The target was a secretion system C-terminal sorting domain-containing protein from Robiginitalea.

Target sequence: MKQIYLLLFFMGTFGLAAQQTDAVAGSGEARIRLHPNPATANVVYIESDSAAPKTVRVYDLFGKVVLERRLSGDALAIDLLVPGVYMVRVEQKGRYATKKLVVR

Starting nanobody, numbered sequentially along the chain: QVQLVESGGGLVQAGDSLTLSCAASGRTSSIFLMGWFRQHPGKEREFVASIFWSDGDTYYADSVKGRFTISRDDVKNMVYLQMNSLKPEDTAVYYCAAVIEEGGTLPLGDYLYWGQGTQVTVSS

Predicted structure:
Amino acid sequence: MKQIYLLLFFMGTFGLAAQQTDAVAGSGEARIRLHPNPATANVVYIESDSAAPKTVRVYDLFGKVVLERRLSGDALAIDLLVPGVYMVRVEQKGRYATKKLVVR
Amino acid sequence: QVQLVESGGGLVQAGDSLTLSCAASGRTSSIFLMGWFRQHPGKEREFVASIFWSDGDTYYADSVKGRFTISRDDVKNMVYLQMNSLKPEDTAVYYCAAVIEEGGTLPLGDYLYWGQGTQVTVSS
Repeated sequence: MKQIYLLLFFMGTFGLAAQQTDAVAGSGEARIRLHPNPATANVVYIESDSAAPKTVRVYDLFGKVVLERRLSGDALAIDLLVPGVYMVRVEQKGRYATKKLVVR
Repeated sequence: QVQLVESGGGLVQAGDSLTLSCAASGRTSSIFLMGWFRQHPGKEREFVASIFWSDGDTYYADSVKGRFTISRDDVKNMVYLQMNSLKPEDTAVYYCAAVIEEGGTLPLGDYLYWGQGTQVTVSS
């Protein structure tokens, strides 16, 4: 069971290796804000400096993907998430950011 | 690109305490969180504890709450697991894990790194 979580964590998308040089801190990272956090309602907002679409994956602490969405705006519906702690990975324009999300 | 080395495992008696250490080296500039998993014989790895690098918040599996404490030294990129009131059920190989946030397009699998494991054996 938990190895399946780890396998799903490992079986995330193969990234484009050609952009590995953009992994320098701050220069290759999507600049996002995630709010409210803690979240107490059914929506959180993922804001960035770009209007480009965002691909969002939400992981539990065991590494399982529990929500995946492509957003054209900032609103992420989280009504399917039970209270807990999550990792939110956001991809936008080939850049990534990871944020902790606390759902209450 | 990140190496994790656990230490501090050993054989102890039920009720004893033990501290595990994990050193991270290599590309450690963007640690997102570090933590511990354990694997009982013939079973899959299970979550034990984690600590987020940005705020120091800690999280624990229910089976270890109140007995185990995770802490960190973010200058040395070290994480520690203080294990008190050990039980035979805590016998497992303990693995350090790290999630490293990399900018750009790296696949998610490159964000998660594992140590080699350290054996903890608790005799009754």

All structures and binding outcomes reported here were computed, and none was measured.

## Mutant 1: Tyr111 to Trp

Following the swap of Tyr111 to Trp in the binder's CDR3, the target was predicted to be bound about as well as by the parent, here the starting design. The tyrosine had rested against target Arg89. In a shifted pose, the larger ring lay against target Tyr59 and Met87, while binder Leu106 took over at Arg89. The contacts seemed to be redistributed without net benefit, and the parent was kept.

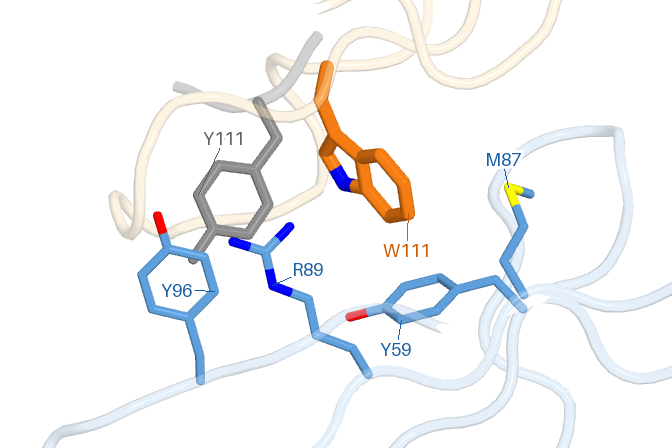
Tyr111 to Trp is shown with target Tyr59, Met87, Arg89 and Tyr96, with the old side chain gray, the new one orange and target residues blue. In every panel, a dashed line is a polar contact in that particular model; the discussion ignores those that don't recur across predictions.

## Mutant 2: Glu101 to Ser

In this binder, changing CDR3 Glu101 to Ser did not appreciably alter predicted binding. The glutamate had sat near the like charge of target Glu29, whereas the serine only grazed target Thr98 after the binder moved. Any repulsion relieved was probably minor, and Glu101 stayed.

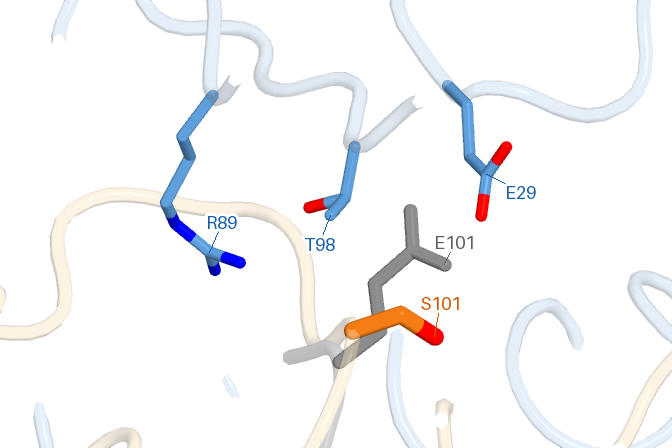
Glu101 to Ser is shown with target Glu29, Arg89 and Thr98, with the old binder laid onto the new pose.

## Mutant 3: Leu112 to Phe

The CDR3 swap of Leu112 to Phe improved predicted binding. The leucine had made no consistent contact, but the phenylalanine reached target Gly63 and Met87. As the binder resettled, its Tyr111 also met target Tyr59 and Met87. A glycine leaves room for a flat ring to approach the backbone, and a methionine offers a pliable nonpolar surface, which may explain the gain. This mutant became the parent.

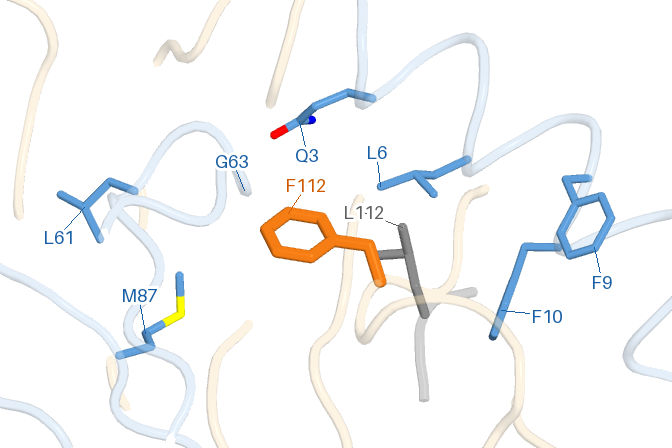
Leu112 to Phe is shown with target residues including Leu61, Gly63 and Met87.

## Mutant 4: Thr105 to Gln

With CDR3 Thr105 changed to Gln, the target was expected to be bound about as well as by the parent. The threonine had brushed target Gly94 and Tyr96, and the glutamine brushed only Tyr96. The pose changed, bringing binder Tyr111 against target Arg89. The longer polar side chain apparently found no useful partner, and the swap was dropped.

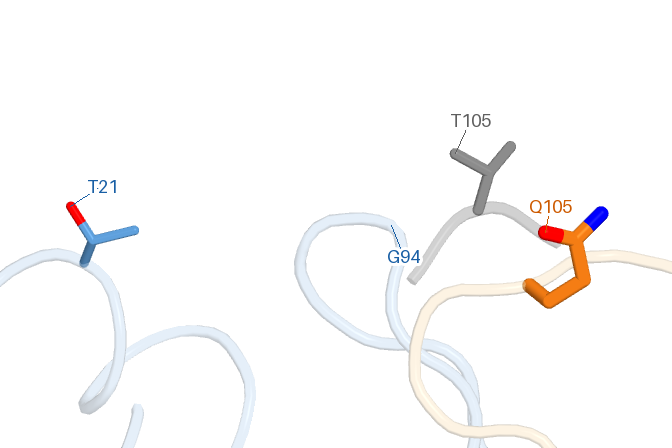
Thr105 to Gln is shown with target Thr21 and Gly94.

## Mutant 5: Phe32 to Tyr

In CDR1, swapping Phe32 to Tyr reduced predicted binding. The phenylalanine had lain across target Met87, Thr98, Lys99 and Lys100. The tyrosine kept Thr98 and Lys99 and hydrogen-bonded to the Lys100 backbone, but lost Met87. In the altered pose, binder Tyr111 also left target Tyr59 and Met87 for Arg89. Accommodating the hydroxyl probably cost more in nonpolar packing than the hydrogen bond returned, and Phe32 was retained.

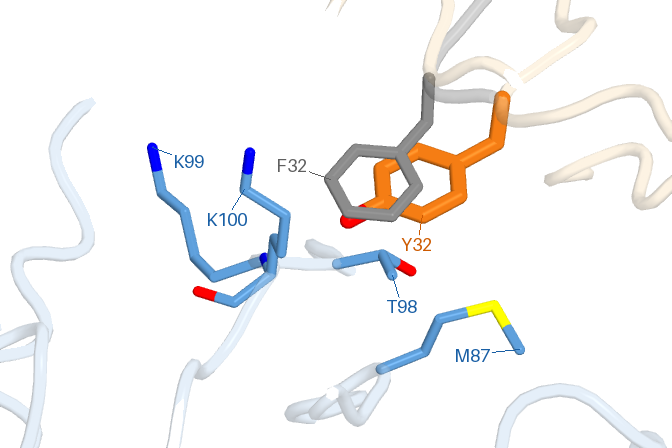
Phe32 to Tyr is shown with target Met87, Thr98, Lys99 and Lys100.

## Mutant 6: Phe52 to Met

Changing Phe52 to Met in CDR2 impaired predicted binding. The ring had sat against target Leu61, Val85, Met87 and Lys100, whose long side chain is nonpolar below its charged tip. The mutant could not be placed reliably on the target, so its contacts were unknown. A flexible chain may have been a poor substitute for a broad, rigid ring. The parent was unchanged.

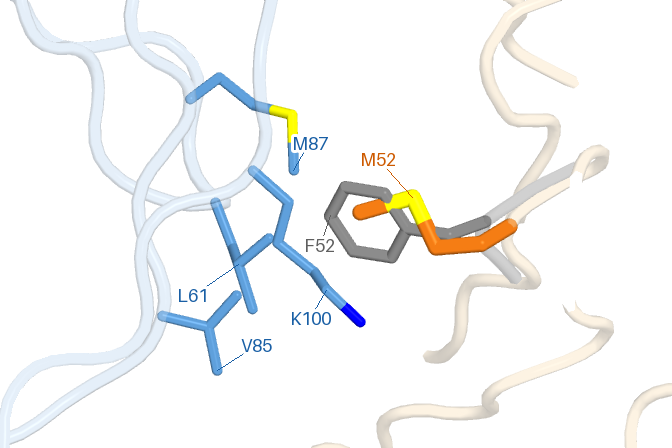
Phe52 to Met is shown with target Leu61, Val85, Met87 and Lys100.

## Mutant 7: Tyr59 to Ile

After the binder's CDR2 Tyr59 was changed to Ile, the target was predicted to be bound less well than by the parent. The tyrosine had covered target Leu61 and Val85 and hydrogen-bonded to target Lys100. No dependable arrangement emerged for the mutant. Isoleucine is hydrophobic, but it lacks the reach, flat face and hydroxyl of tyrosine, any of which could have mattered. The swap was not kept.

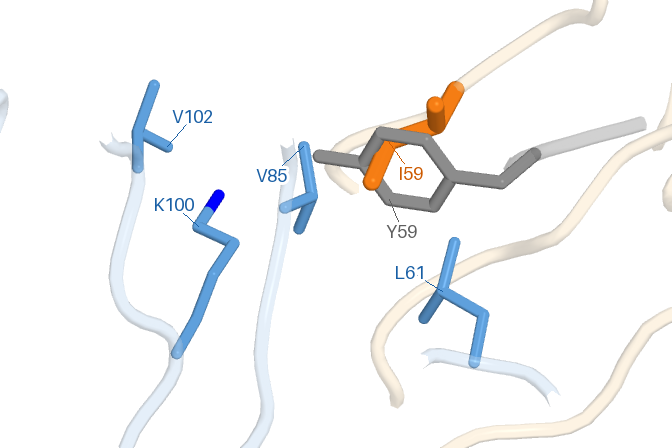
Binder Tyr59 to Ile is shown with target Leu61, Val85, Lys100 and Val102.

## Mutant 8: Glu102 to Ser

In this binder, the CDR3 swap of Glu102 to Ser left predicted binding about the same. A glancing contact with target Tyr96 gave way to an equally faint one with target Arg89, and binder Tyr111 lost target Met87 as the pose adjusted. Position 102 seemed to contribute little at this stage, and the glutamate remained.

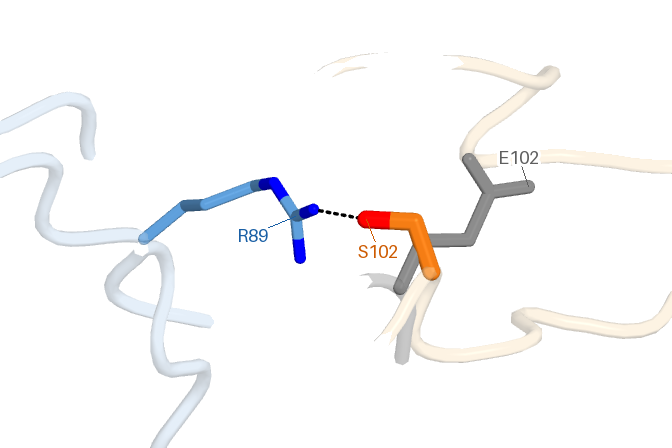
Glu102 to Ser is shown with target Arg89, with the old binder laid onto the new pose.

## Mutant 9: Ile100 to Leu and Tyr113 to Phe

Together, the CDR3 swaps of Ile100 to Leu and Tyr113 to Phe improved predicted binding. Neither original residue had held a steady contact, and Phe113 had none either. In the new pose, however, the backbone of binder Leu100 hydrogen-bonded to target Thr98. Main-chain hydrogen bonds also joined binder Glu101 to target Thr98 and binder Gly103 to target Tyr96.

This pattern suggested that CDR3 had lined up along the target strand, a pairing that depends on loop shape more than on side-chain contact. Neither swap was tested alone, so the credit could not be divided. Both were carried into the new parent.

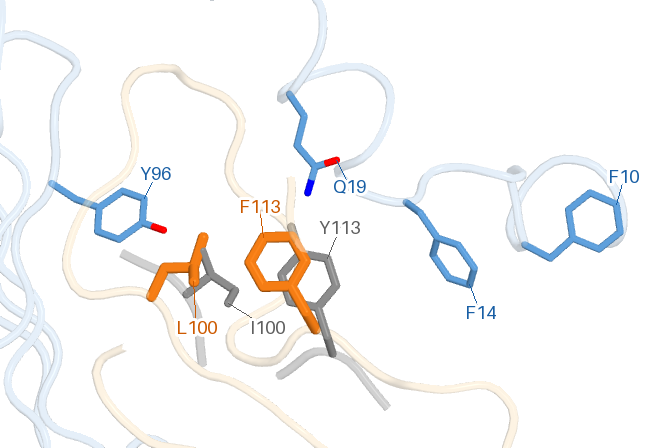
Ile100 to Leu and Tyr113 to Phe are shown with target Phe10, Phe14, Gln19 and Tyr96.

## Mutant 10: Phe32 to Tyr

When Phe32 to Tyr was repeated in the new parent, the target was predicted to be bound far less well. The CDR1 phenylalanine had still spanned target Met87, Thr98, Lys99 and Lys100, but this time the tyrosine yielded no reliable model of the complex. Losses in both backgrounds suggested that this site tolerated a hydroxyl poorly, and Phe32 again stayed.

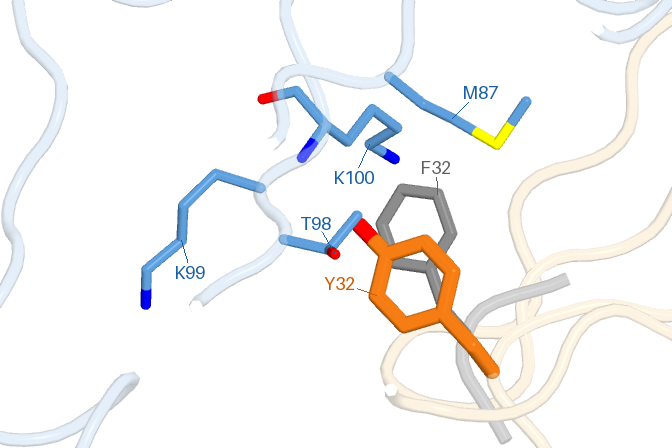
Phe32 to Tyr is shown with target Met87, Thr98, Lys99 and Lys100.

## Mutant 11: Leu33 to Phe

In CDR1, changing Leu33 to Phe sharply reduced predicted binding. The leucine had only skimmed target Met87, whereas the phenylalanine pressed against both Leu61 and Met87. The binder shifted, however, and its Gly103 lost the main-chain hydrogen bond to target Tyr96. The added bulk may have pushed CDR3 out of alignment, outweighing the local gain. The parent was kept.

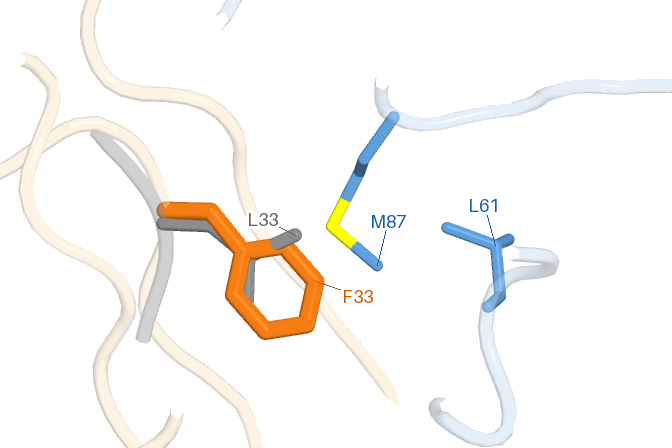
Leu33 to Phe is shown with target Leu61 and Met87.

## Mutant 12: Tyr111 to Leu

The CDR3 swap of Tyr111 to Leu greatly improved predicted binding. The tyrosine had contacted target Tyr59, Gly63 and Met87, and the leucine kept only Tyr59. Meanwhile, the pose changed and binder Thr105 settled against target Glu91, Arg95 and Tyr96. A smaller side chain plausibly let the loop seat more closely, which would also fit the lack of benefit from tryptophan earlier. This mutant became the parent.

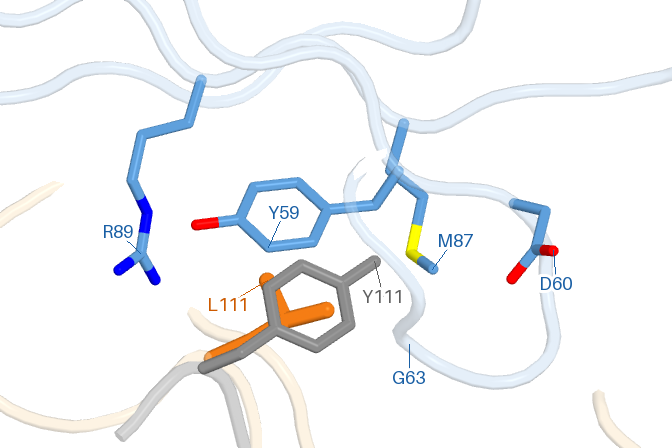
Tyr111 to Leu is shown with target Tyr59, Asp60, Gly63, Met87 and Arg89.

## Mutant 13: Leu111 to Phe

Following the swap of Leu111 to Phe, the target was expected to be bound less well than by the parent. The ring kept target Tyr59 and added Gly63, Met87 and Arg89. Binder Leu106 also gained target Tyr96, and binder Arg27 no longer sat near the like charge of target Arg95. Against these apparent gains, binder Thr105 lost target Glu91 and Arg95. An aromatic residue at 111 again seemed to hinder seating elsewhere in CDR3, even without a hydroxyl. Leu111 was retained.

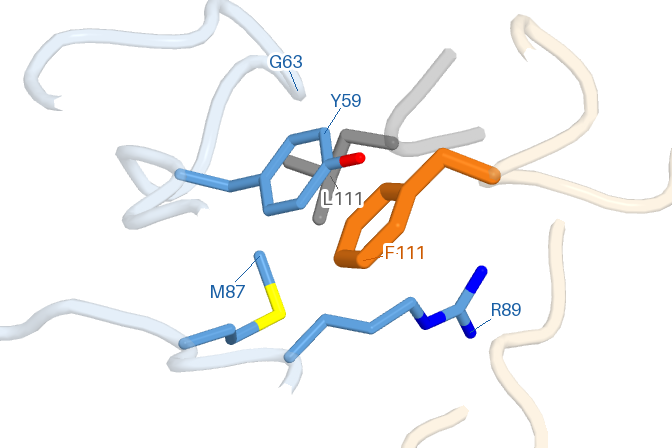
Leu111 to Phe is shown with target Tyr59, Gly63, Met87 and Arg89.

## Mutant 14: Phe52 to Leu

In this binder, changing CDR2 Phe52 to Leu greatly weakened predicted binding. The leucine still met target Lys100 but lost Leu61, Val85 and Met87. As the binder moved, its Glu102 lost a salt bridge to target Arg95 and its Thr105 left target Glu91, although its Arg27 also drew away from Arg95. As with methionine, hydrophobicity alone appeared insufficient to replace the ring, and the swap was dropped.

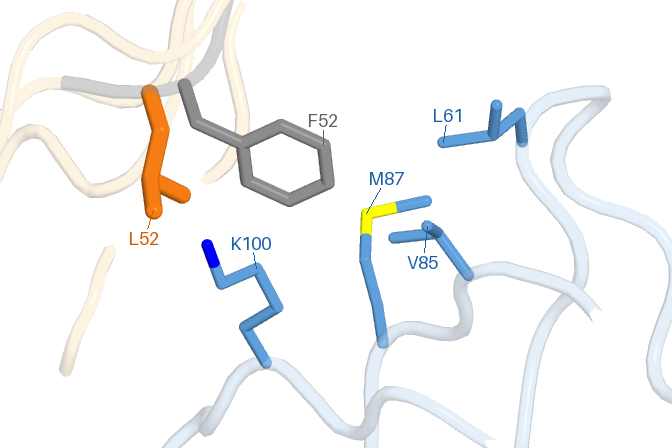
Phe52 to Leu is shown with target Leu61, Val85, Met87 and Lys100.

## Mutant 15: Glu101 to Lys and Phe112 to Leu

The paired CDR3 swaps of Glu101 to Lys and Phe112 to Leu severely impaired predicted binding. Lys101 still hydrogen-bonded to target Thr98 through its backbone, but Leu112 lost the ring's contacts with target Phe62 and Gly63. In the displaced binder, Phe52 lost target Met87, Leu100 lost its bond to target Thr98, and Arg27 moved away from target Arg95.

Losing Phe112 was a plausible cause, given mutant 3, but a new positive charge facing a strand rich in lysine and arginine could also have contributed. Neither swap was kept.

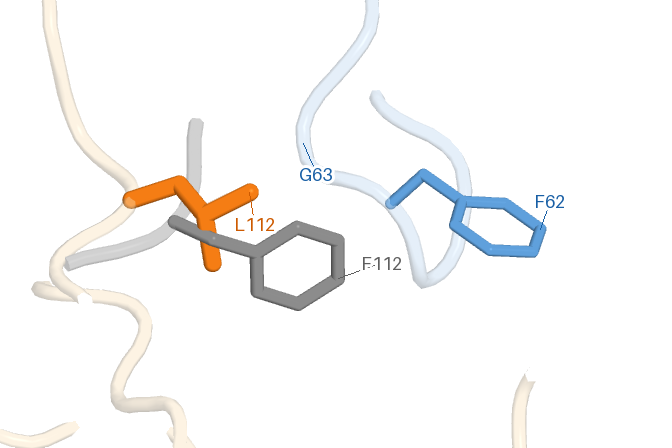
Phe112 to Leu is shown with target Phe62 and Gly63, with the old binder laid onto the new pose.

## Mutant 16: Phe52 to Arg

With CDR2 Phe52 changed to Arg, the target was predicted to be bound far less well than by the parent. The mutant had no trustworthy placement. Besides removing the ring from target Leu61, Val85 and Met87, the swap would have brought a positive charge to a nonpolar patch beside target Lys100, probably compounding the loss. The parent was unchanged.

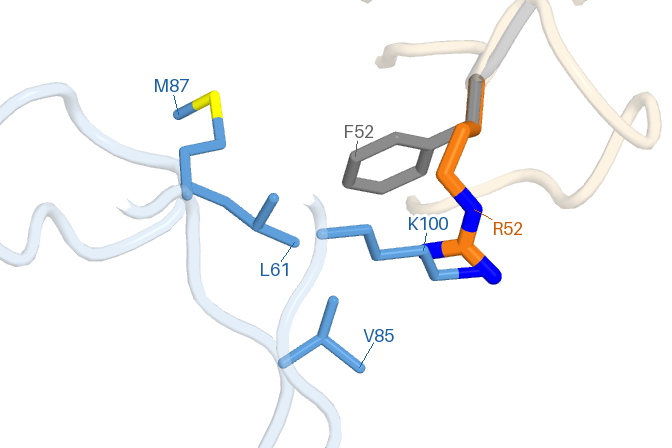
Phe52 to Arg is shown with target Leu61, Val85, Met87 and Lys100, with the mutant laid onto the parent's pose.

## Mutant 17: Phe52 to Gly

Swapping Phe52 to Gly also caused a large drop in predicted binding, and the position of the binder was again uncertain. Glycine had no side chain to cover target Leu61, Val85, Met87 and Lys100, and it may have loosened CDR2 as well. All the replacements tried at this position pointed to a need for the ring, which was retained.

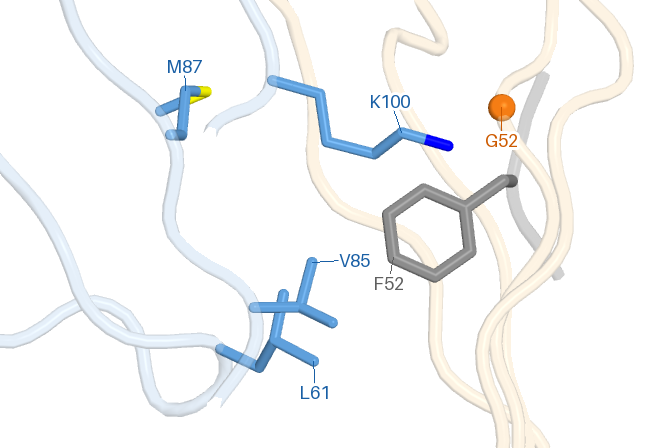
Phe52 to Gly is shown with target Leu61, Val85, Met87 and Lys100.

## Mutant 18: Tyr59 to Arg

Changing the binder's CDR2 Tyr59 to Arg strongly impaired predicted binding. The arginine still lay against target Leu61 and Val85, so the local packing did not explain the result. Farther away, binder Glu102 lost its salt bridge to target Arg95, and binder Gly103 lost its main-chain bond to target Tyr96. Binder Glu101 and Glu102 approached the similarly charged target Glu29, while binder Arg27 left target Arg95. Together with the isoleucine result, this suggested that the position favored an uncharged ring. The swap was not kept.

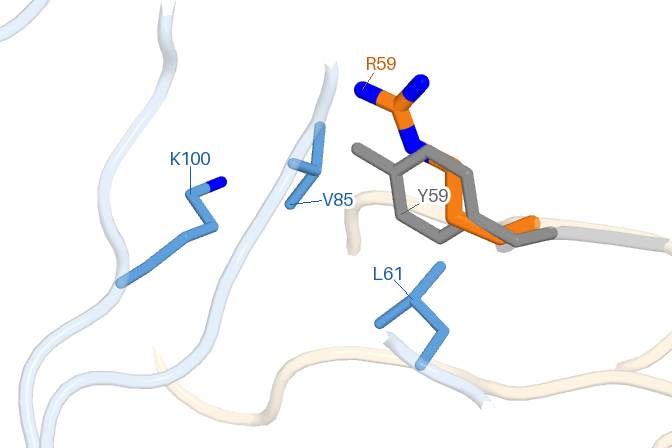
Binder Tyr59 to Arg is shown with target Leu61, Val85 and Lys100.

## Final design

The best design was mutant 12, which carried Ile100 to Leu, Tyr111 to Leu, Leu112 to Phe and Tyr113 to Phe, all in CDR3. It was predicted to bind far better than the starting nanobody, and its interface was modelled with confidence.

Final sequence: QVQLVESGGGLVQAGDSLTLSCAASGRTSSIFLMGWFRQHPGKEREFVASIFWSDGDTYYADSVKGRFTISRDDVKNMVYLQMNSLKPEDTAVYYCAAVLEEGGTLPLGDLFFWGQGTQVTVSS

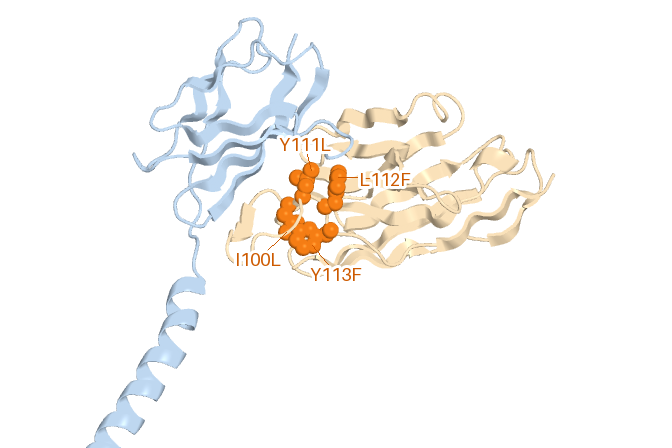
The whole final complex is shown with the target pale blue, the binder pale orange and the side chains that differ from the start as orange spheres.

## What the predictions favored

The predictions favored aromatic cover for the target's nonpolar surface. Binder Phe52 and Tyr59 shared target Leu61 and Val85, while binder Phe32 spanned target Met87 and Thr98 through Lys100. Every replacement tried at these positions lowered predicted binding. Binder Phe112 covered target Phe62 and Gly63, and framework Phe37 and Phe47 also met Phe62.

In CDR3, the predictions favored a shape that let the backbone of binder Leu100, Glu101 and Gly103 hydrogen-bond to target Thr98 and Tyr96, with binder Thr105 nestled against target Glu91, Arg95 and Tyr96 and hydrogen-bonded to Gly94. A modest aliphatic residue at binder position 111, touching target Tyr59, suited this arrangement best. Acidic side chains complemented the target's positive charges, with binder Asp55 and Asp57 paired to target Lys100 and binder Glu102 to target Arg95, although these salt bridges were never tested in isolation.

The predictions disfavored a hydroxyl on the ring at binder position 32, and smaller or positively charged residues at 52 and 59. They also disfavored aromatic bulk at 33 and 111, where extra local contact came with losses elsewhere along CDR3.